# Nanobody mutations against the Scalindua AbiEii toxin

Target, the nucleotidyl transferase AbiEii toxin of a type IV toxin-antitoxin system from Scalindua: MKRVNFVDPIKFIELLNKEHVKYLLIGRQALVQYGAPLQSFDYDFYIAPELENLKKIIKIAHKFKMEIVPPDPQKALKLTLHADNLKVDVCRARKYPIKGGTLFFEEMYENRTVFRKGKFKVDVPSLIDLKKTKLTRNTAKDREDLKYIDELISRLN

Starting nanobody (VHH): QVQLQESGGGLVQAGGSLRLSCAASGTLYNINSMGWYRQAPGKERELVASISTGGETIYADSVKGRFTISRDNAKNTVYLQMNSLKPEDTAVYYCAVKDNLTSTGALFKKYWGQGTQVTVSS

Modelled complex:
């Protein structure tokens, strides 16, 4: 009988922090951290592209007994980690193309917002950098996400 | 209204050292971090090093162990000690100051110096 593999996303992020993974929580969960009124069960991470950083992600995925797709991710720019309740997407890139230029992971990381509650923390791109990432593709989802970002900016001003 | 005054660049032989400094003045709300970026001809700019008000540092992998960033919070000045310089360190070095407009840094304004040339000859 196969047991359900429930992974607590808070404990997943705690282990990222403990292992010193250079990451940014992106996507709709980033907007939820800022207070956007939406639900998302997916966690999207942008990580520093170095192989050592990827090896830490793989080790953490094994500790939680998550399935890794593709199975040999060392050359992949994107990978997905699966548990029964949780899907974690990981993007590895040094460069993020934006309108009028390029946004580097190191710049986004330097500009990051750290949300803290007790000993827990999560690293998230600034709203300024999140907005830049949404202006490129002009998909319906990106336009909806831009609406949330603009509302969040107006509330913080 | 914000002014960044950079100094310390120049020409140096490989293996040598330089010390860059950058003093920030003017209307600043809440300086979060100060640091250095560089851009070589035909390449995109890259972060070299930054330091937060609390002393937390970030270094590019290419400079770790050779460069040391420090700051004087009372003077709003950041320093970059560059040792064991290599020809590939040749670039224009830009001071950058991140001034947070919100307590979390969700909104910020970034100020840039005019740049100082560092040239490392072999």
């Amino acid at each position: 009988m196969k047991r359900v593999n429930f992974v607590d996303p808070i404990k997943f992020i705690e282990l990222l922090n403990k292992e010193h993974v250079k990451y940014l929580l992106i996507g709709r969960q980033a907007l939820v951290q800022y207070g956007a009124p939406l639900q998302s069960f997916d966690y999207d991470f942008y990580i520093a592209p170095e192989l050592e950083n990827l090896k830490k992600i793989i080790k953490i995925a094994h500790k939680f007994k998550m399935e890794i797709v593709p199975p040999d991710p060392q050359k992949a720019l994107k990978l997905t980690l699966h548990a029964d309740n949780l899907k974690v997407d990981v993007c590895r890139a040094r460069k993020y193309p934006i309108k009028g230029g390029t946004l580097f992971f190191e710049e986004m990381y330097e500009n990051r917002t750290v949300f803290r509650k007790g000993k827990f923390k999560v690293d998230v791109p600034s709203l300024i950098d999140l907005k830049k990432t949404k202006l490129t593709r002009n998909t319906a989802k990106d336009r909806e996400d831009l609406k949330y970002i603009d509302e969040l900016i107006s509330r913080l001003n | 209204q914000v002014q960044l005054q950079e100094s310390g660049g120049g020409l140096v032989q490989a293996g040598g050292s330089l010390r860059l400094s950058c003093a920030a003045s003017g209307t600043l709300y809440n300086i979060n971090s100060m640091g250095w970026y560089r851009q070589a001809p035909g390449k995109e700019r890259e972060l070299v090093a930054s330091i937060s008000t609390g002393g937390e540092t970030i270094y590019a992998d290419s400079v770790k162990g050779r460069f040391t960033i420090s700051r004087d919070n009372a003077k709003n000045t950041v320093y970059l000690q560059m040792n064991s310089l290599k020809p590939e360190d040749t670039a224009v070095y830009y001071c950058a100051v991140k001034d947070n407009l919100t307590s979390t840094g969700a909104l910020f304004k970034k100020y840039w110096g005019q740049g100082t040339q560092v040239t490392v000859s072999s």

The site centred on an acidic helical stretch of the target (E106, E107, Y109, E110 and N111), which led through R112 into a strand (T113, V114 and F115). Around it lay the target's loop residues K22, E50 and R94, and the helical L156. Numbering is sequential along each chain and follows no antibody scheme.

All structures here were computed, and every change in binding is a prediction rather than a measurement. Each design was made from, and compared with, the best one so far, called the incumbent. The first incumbent was the starting nanobody, which could not be placed on the target with confidence.

## Y29R

With Y29R in CDR1, the nanobody ranked better and became the incumbent. It now had a defined pose, yet R29 made no consistent contact with the target. The contacts therefore did not explain why exchanging an aromatic ring for a positive charge helped.

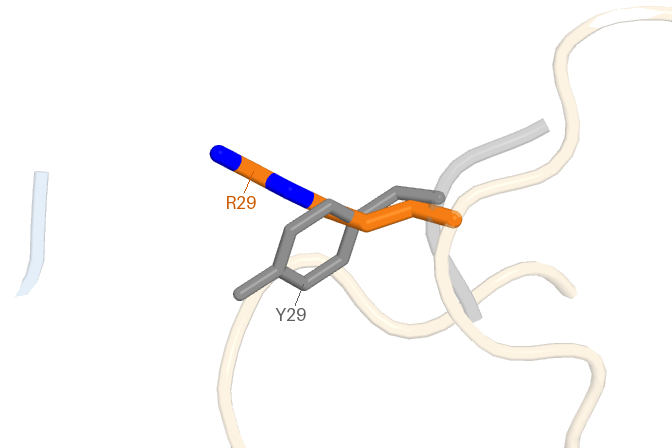
Y29R, with the old side chain gray and the new one orange; target residues, blue in close-ups, are too distant to be drawn here. In every panel, a dashed line is a polar contact in that particular model; some don't hold up in repeat predictions, and the text doesn't count them.

## K110Y

The CDR3 mutation K110Y was strongly disfavored by the calculation. The binder's K110 had formed a salt bridge with target E110 and a hydrogen bond to target N111, whereas the tyrosine variant had no reliable pose. A rigid, neutral ring was probably a poor substitute for a flexible amine beside this acidic helix.

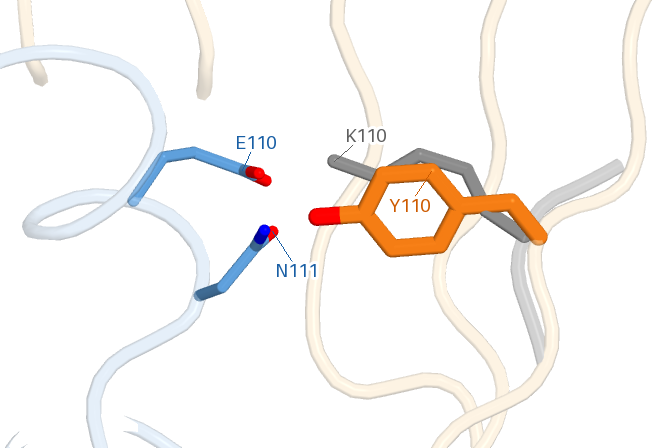
K110Y laid onto the earlier design's pose, with target E110 and N111.

## F108L

F108L, also in CDR3, gave a far poorer predicted binder. The phenylalanine had rested against target N111, S126 and I128, and with leucine the binding mode became uncertain. Since leucine is also hydrophobic, the size or flat shape of the ring seemed to matter.

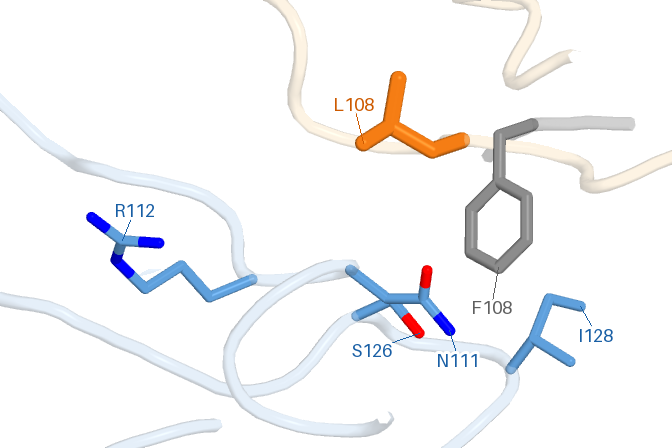
F108L beside target N111, R112, S126 and I128.

## G105T and F108L

Combining G105T and F108L in CDR3 produced a design that ranked far worse. Binder G105 had only grazed target N111, T113 and S126, near the surface covered by F108. No dependable pose remained, but F108L had done as much alone, so the threonine's own effect could not be judged.

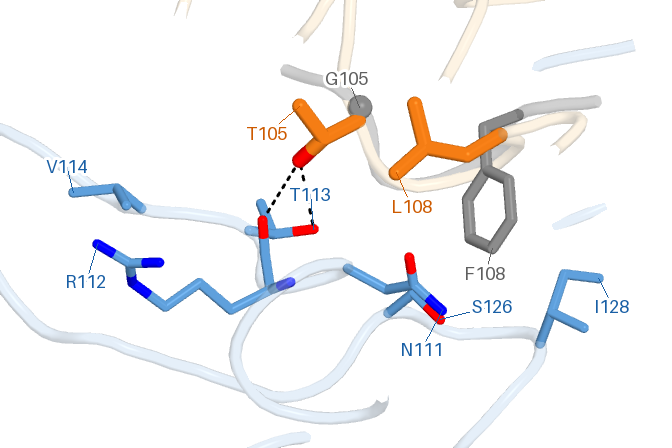
G105T and F108L with target N111 to V114, S126 and I128.

## G105Y

On its own, G105Y underperformed in silico by a wide margin. The glycine's light contact with target N111, T113 and S126 gave way to an unsettled complex. There may have been no room for a ring so near the target, or CDR3 may have needed a backbone conformation that glycine adopts most easily.

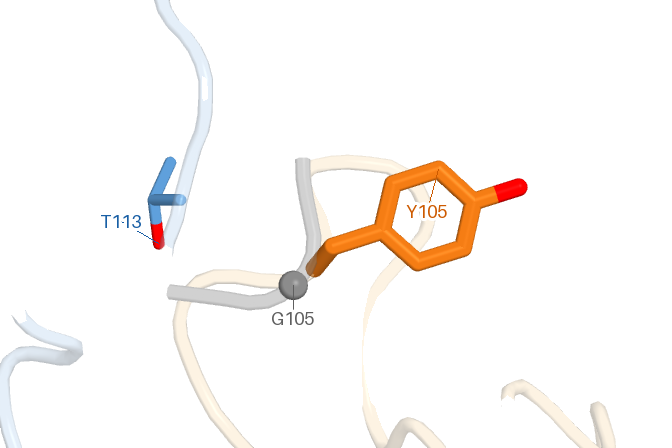
G105Y next to target T113.

## Y59D

Y59D in CDR2 ranked about level with the incumbent and was not kept. Neither tyrosine nor aspartate engaged the target steadily, which may be why such a large change in size and charge made so little difference.

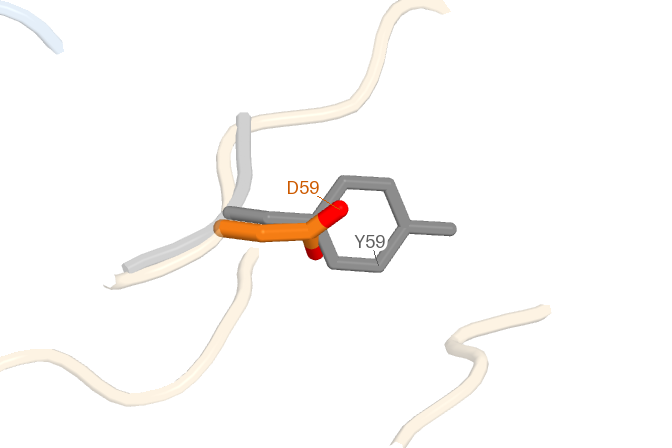
Y59D, with no target residue near enough to be drawn.

## L107K

With L107K in CDR3, the modelled interface improved, and the mutation joined Y29R in the incumbent. Leucine had lain against a hydrophobic patch formed by target L127, I128, I153 and L156, while lysine merely brushed L156 and N157.

Contacts also shifted along the acidic helix. Framework residue L47 moved from target E110 to E107, where it gained a backbone hydrogen bond, and binder Y37 lost its contact with E107. Binder S50 exchanged simple packing against target E110 for a hydrogen bond. The benefit may have come from this rearrangement more than from the lysine's own contacts.

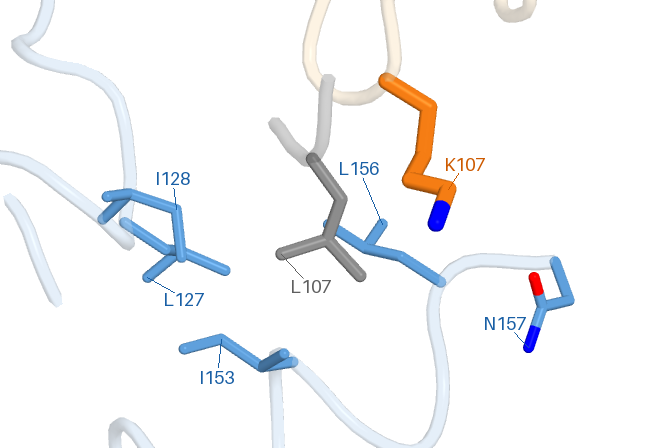
L107K with target L127, I128, I153, L156 and N157.

## T104A

T104A in CDR3 made the nanobody a poorer predicted binder. Alanine preserved the main-chain hydrogen bond with target V114 but lost threonine's contact with target F115. Elsewhere, binder E56 no longer leaned on target Y109. The backbone pairing thus survived without threonine, although its branched side chain apparently added useful packing against the strand.

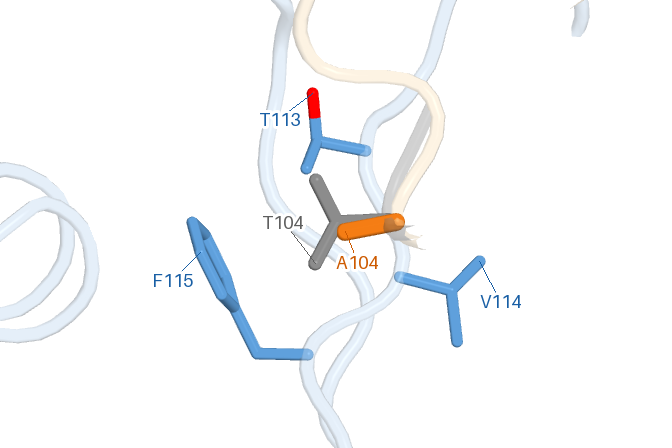
T104A alongside target T113, V114 and F115.

## T57S and I58T

The CDR2 pair T57S and I58T was heavily disfavored by the calculation. Binder T57 had made a backbone hydrogen bond to target K22, and I58 had nestled against target E106, Y109 and E110. The variant could not be placed reliably. A smaller, more polar residue at 58 plausibly covered the tyrosine ring and glutamate carbons less well, but the mutations were not separated.

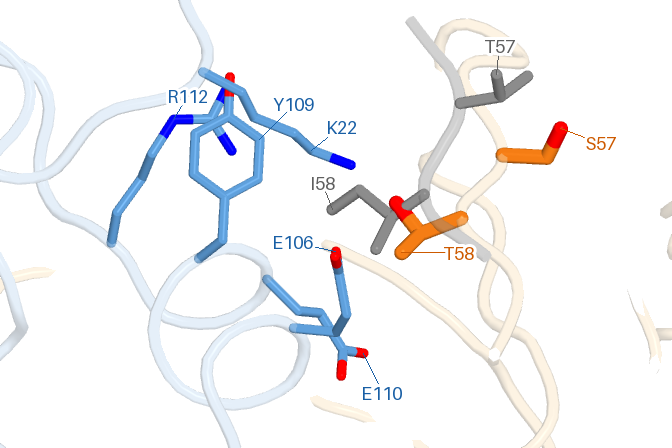
T57S and I58T with target K22, E106, Y109, E110 and R112.

## G105S and F108Y

A design carrying G105S and F108Y in CDR3 ranked far below the incumbent. Before the change, G105 had skimmed target R112 and T113 while F108 lay against target N111; afterwards there was no clear pose. Each mutation added a hydroxyl and some bulk, and either could have crowded the loop.

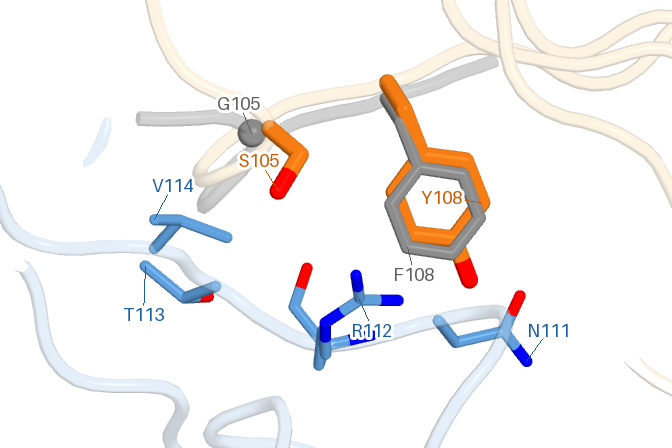
G105S and F108Y laid onto the earlier design's pose, with target N111 to V114.

## S50N

With S50N in CDR2, the modelled interface deteriorated sharply. Serine had donated a hydrogen bond to target E110, and the asparagine variant found no settled position. Asparagine can also donate such a bond, so its larger size or different geometry was the likely problem.

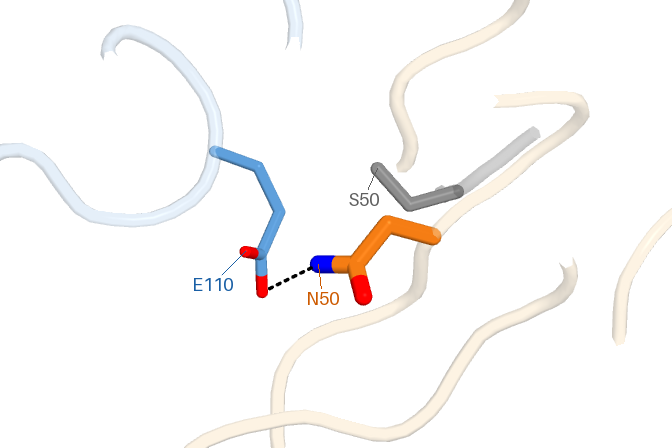
S50N beside target E110.

## I58V and S103G

I58V in CDR2 and S103G in CDR3 together underperformed badly in silico. I58 had contacted target E106, Y109 and E110, whereas S103 had no regular partner, and the variant's pose was uncertain. Valine may have left a gap against the helix, or glycine may have loosened CDR3; this design could not distinguish the two.

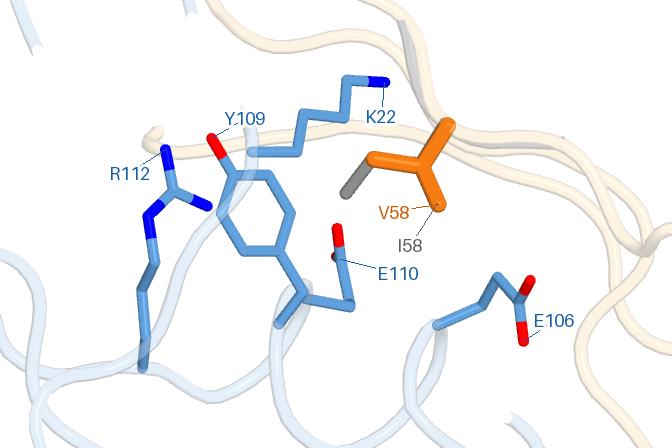
I58V laid onto the earlier design's pose, with target K22, E106, Y109, E110 and R112.

## K98D

The charge reversal K98D in CDR3 yielded a much poorer predicted binder. Lysine had hydrogen-bonded to the backbone of target E110, and no convincing pose emerged with aspartate. A short carboxylate cannot donate that bond, and it was probably also repelled by the nearby target glutamates.

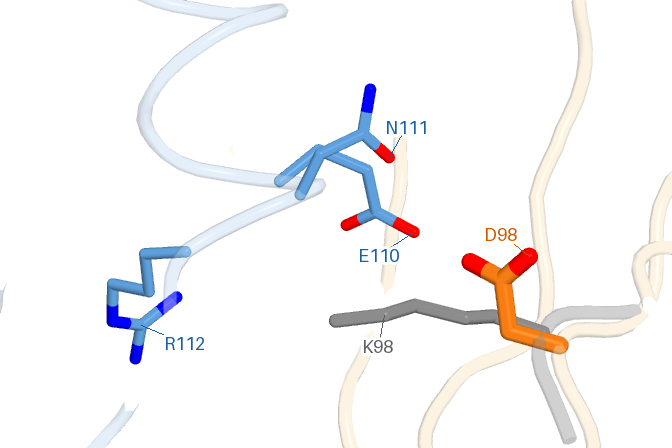
K98D laid onto the earlier design's pose, with target E110, N111 and R112.

## Y59F and F108L

Pairing Y59F in CDR2 with F108L in CDR3 was strongly disfavored by the calculation. In the incumbent, Y59 had made glancing contact with target E106, and F108 had covered target N111. The variant lacked a defined pose, as the earlier F108L design had, so leucine was the likelier cause and the effect of Y59F stayed unknown.

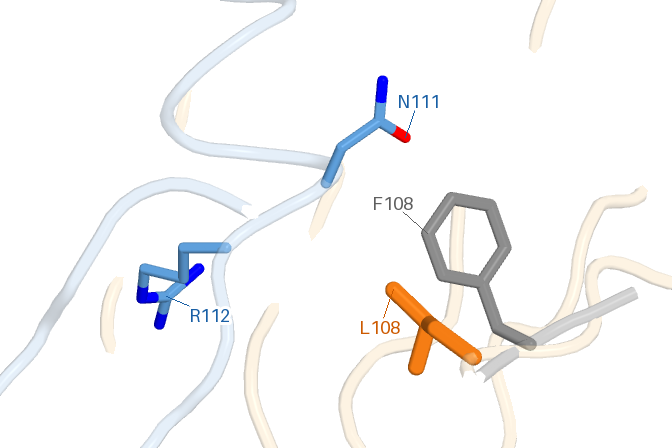
F108L with target N111 and R112.

## F108Y and K110T

The CDR3 mutations F108Y and K110T ranked far worse together. Both original residues had engaged target N111, F108 through packing and K110 through a hydrogen bond, and the new complex was ill defined. Threonine may have been too short to reach, although the added tyrosine hydroxyl could also have contributed.

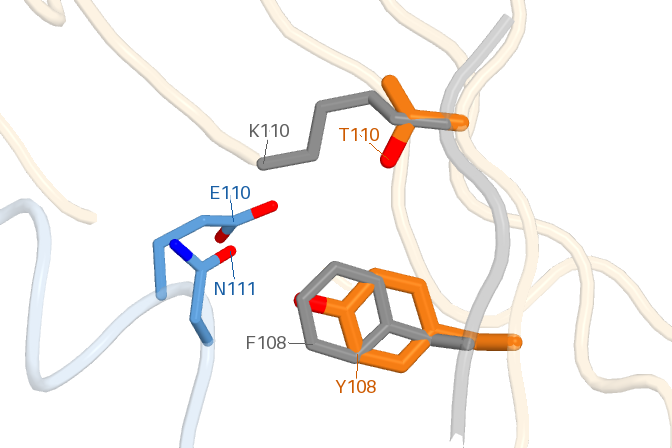
F108Y and K110T laid onto the earlier design's pose, with target E110 and N111.

## I58Y and A106V

I58Y in CDR2, combined with A106V in CDR3, gave a far poorer predicted binder. Isoleucine had fitted against target E106, Y109 and E110, and alanine against target L156, but the variant's placement was doubtful. Both mutations enlarged side chains that already touched the target, so either may have caused crowding. Designs with smaller and larger residues at 58 had now fared badly, hinting at a close fit for isoleucine, though each also carried a second mutation.

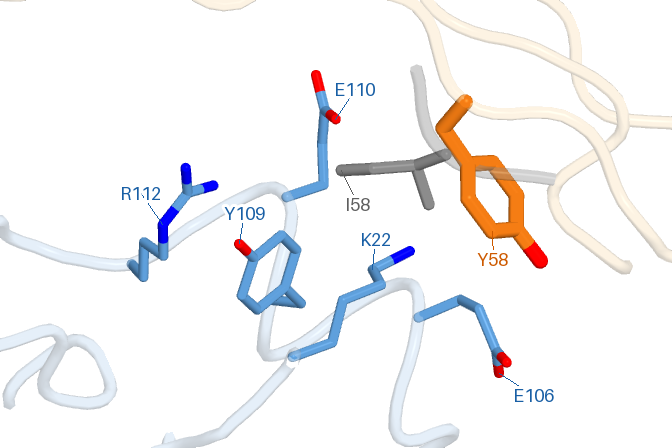
I58Y with target K22, E106, Y109, E110 and R112.

## K110Q

K110Q alone caused the modelled interface to deteriorate severely. The lysine had been hydrogen-bonded to target N111, and although glutamine can form such bonds, no trustworthy pose resulted. Tyrosine, threonine and glutamine all removed the positive charge, which suggested that it mattered here even when the incumbent showed no salt bridge to target E110.

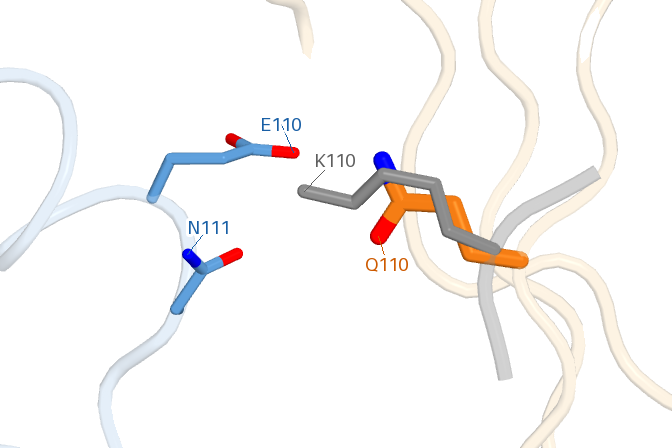
K110Q laid onto the earlier design's pose, with target E110 and N111.

## G54D and K98R

The design with G54D in CDR2 and K98R in CDR3 outperformed the incumbent in silico and replaced it. Position 54 made no lasting target contact before or after. R98 retained the hydrogen bond to the backbone of target E110, added one to the backbone of R112, and lay against N111. Binder E56 also gained contact with target K22.

Arginine's broad guanidinium group can bridge backbone carbonyls while keeping a positive charge. That made K98R a plausible source of the gain, but neither mutation was tested alone.

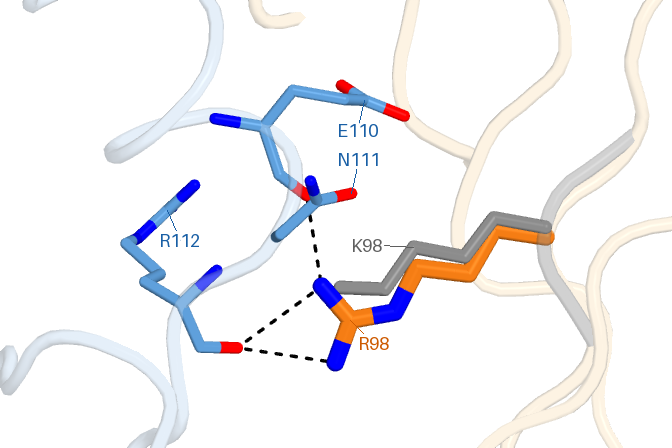
K98R with target E110, N111 and R112.

## Y29R, G54D, K98R and L107K together

The best design overall carried Y29R, G54D, K98R and L107K. It ranked far better than the starting nanobody, and its interface was predicted with confidence.

Final nanobody: QVQLQESGGGLVQAGGSLRLSCAASGTLRNINSMGWYRQAPGKERELVASISTDGETIYADSVKGRFTISRDNAKNTVYLQMNSLKPEDTAVYYCAVRDNLTSTGAKFKKYWGQGTQVTVSS

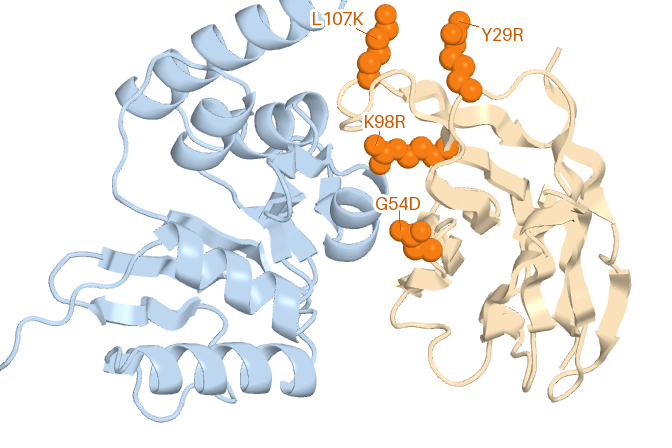
The whole final complex, with the target pale blue, the binder pale orange and the side chains that differ from the start as orange spheres.

## What the predictions favored

The predictions favored a binder that surrounded target E110 and N111 with hydrogen-bond donors and positive charge. In the final model, the small hydroxyl side chains of binder S33 and S50 bonded to target E110, binder R98 reached the target backbone, and binder K110 bonded to target N111. Long, basic side chains suited both 98 and 110.

Closely fitting residues framed this polar centre: binder L47 and I58 on the helix, F108 on target N111, and A106 on target L156. Binder T104 paired its backbone with target V114 and laid its branched side chain against the strand, with glycine preferred next door at 105. At the edges, binder E56, D61 and K64 formed salt bridges with target R112, R94 and E50, respectively, although these three, like S33 and L47, were never mutated.

The clearest things to avoid were losing the positive charge at binder 98 or 110, enlarging S50 or G105, replacing the F108 ring with leucine, and trimming T104 to alanine. Changes at I58 also looked unfavorable, on evidence from paired mutations only. Position 59 tolerated aspartate, and at 107 the calculation preferred lysine even at the cost of hydrophobic contact with the target.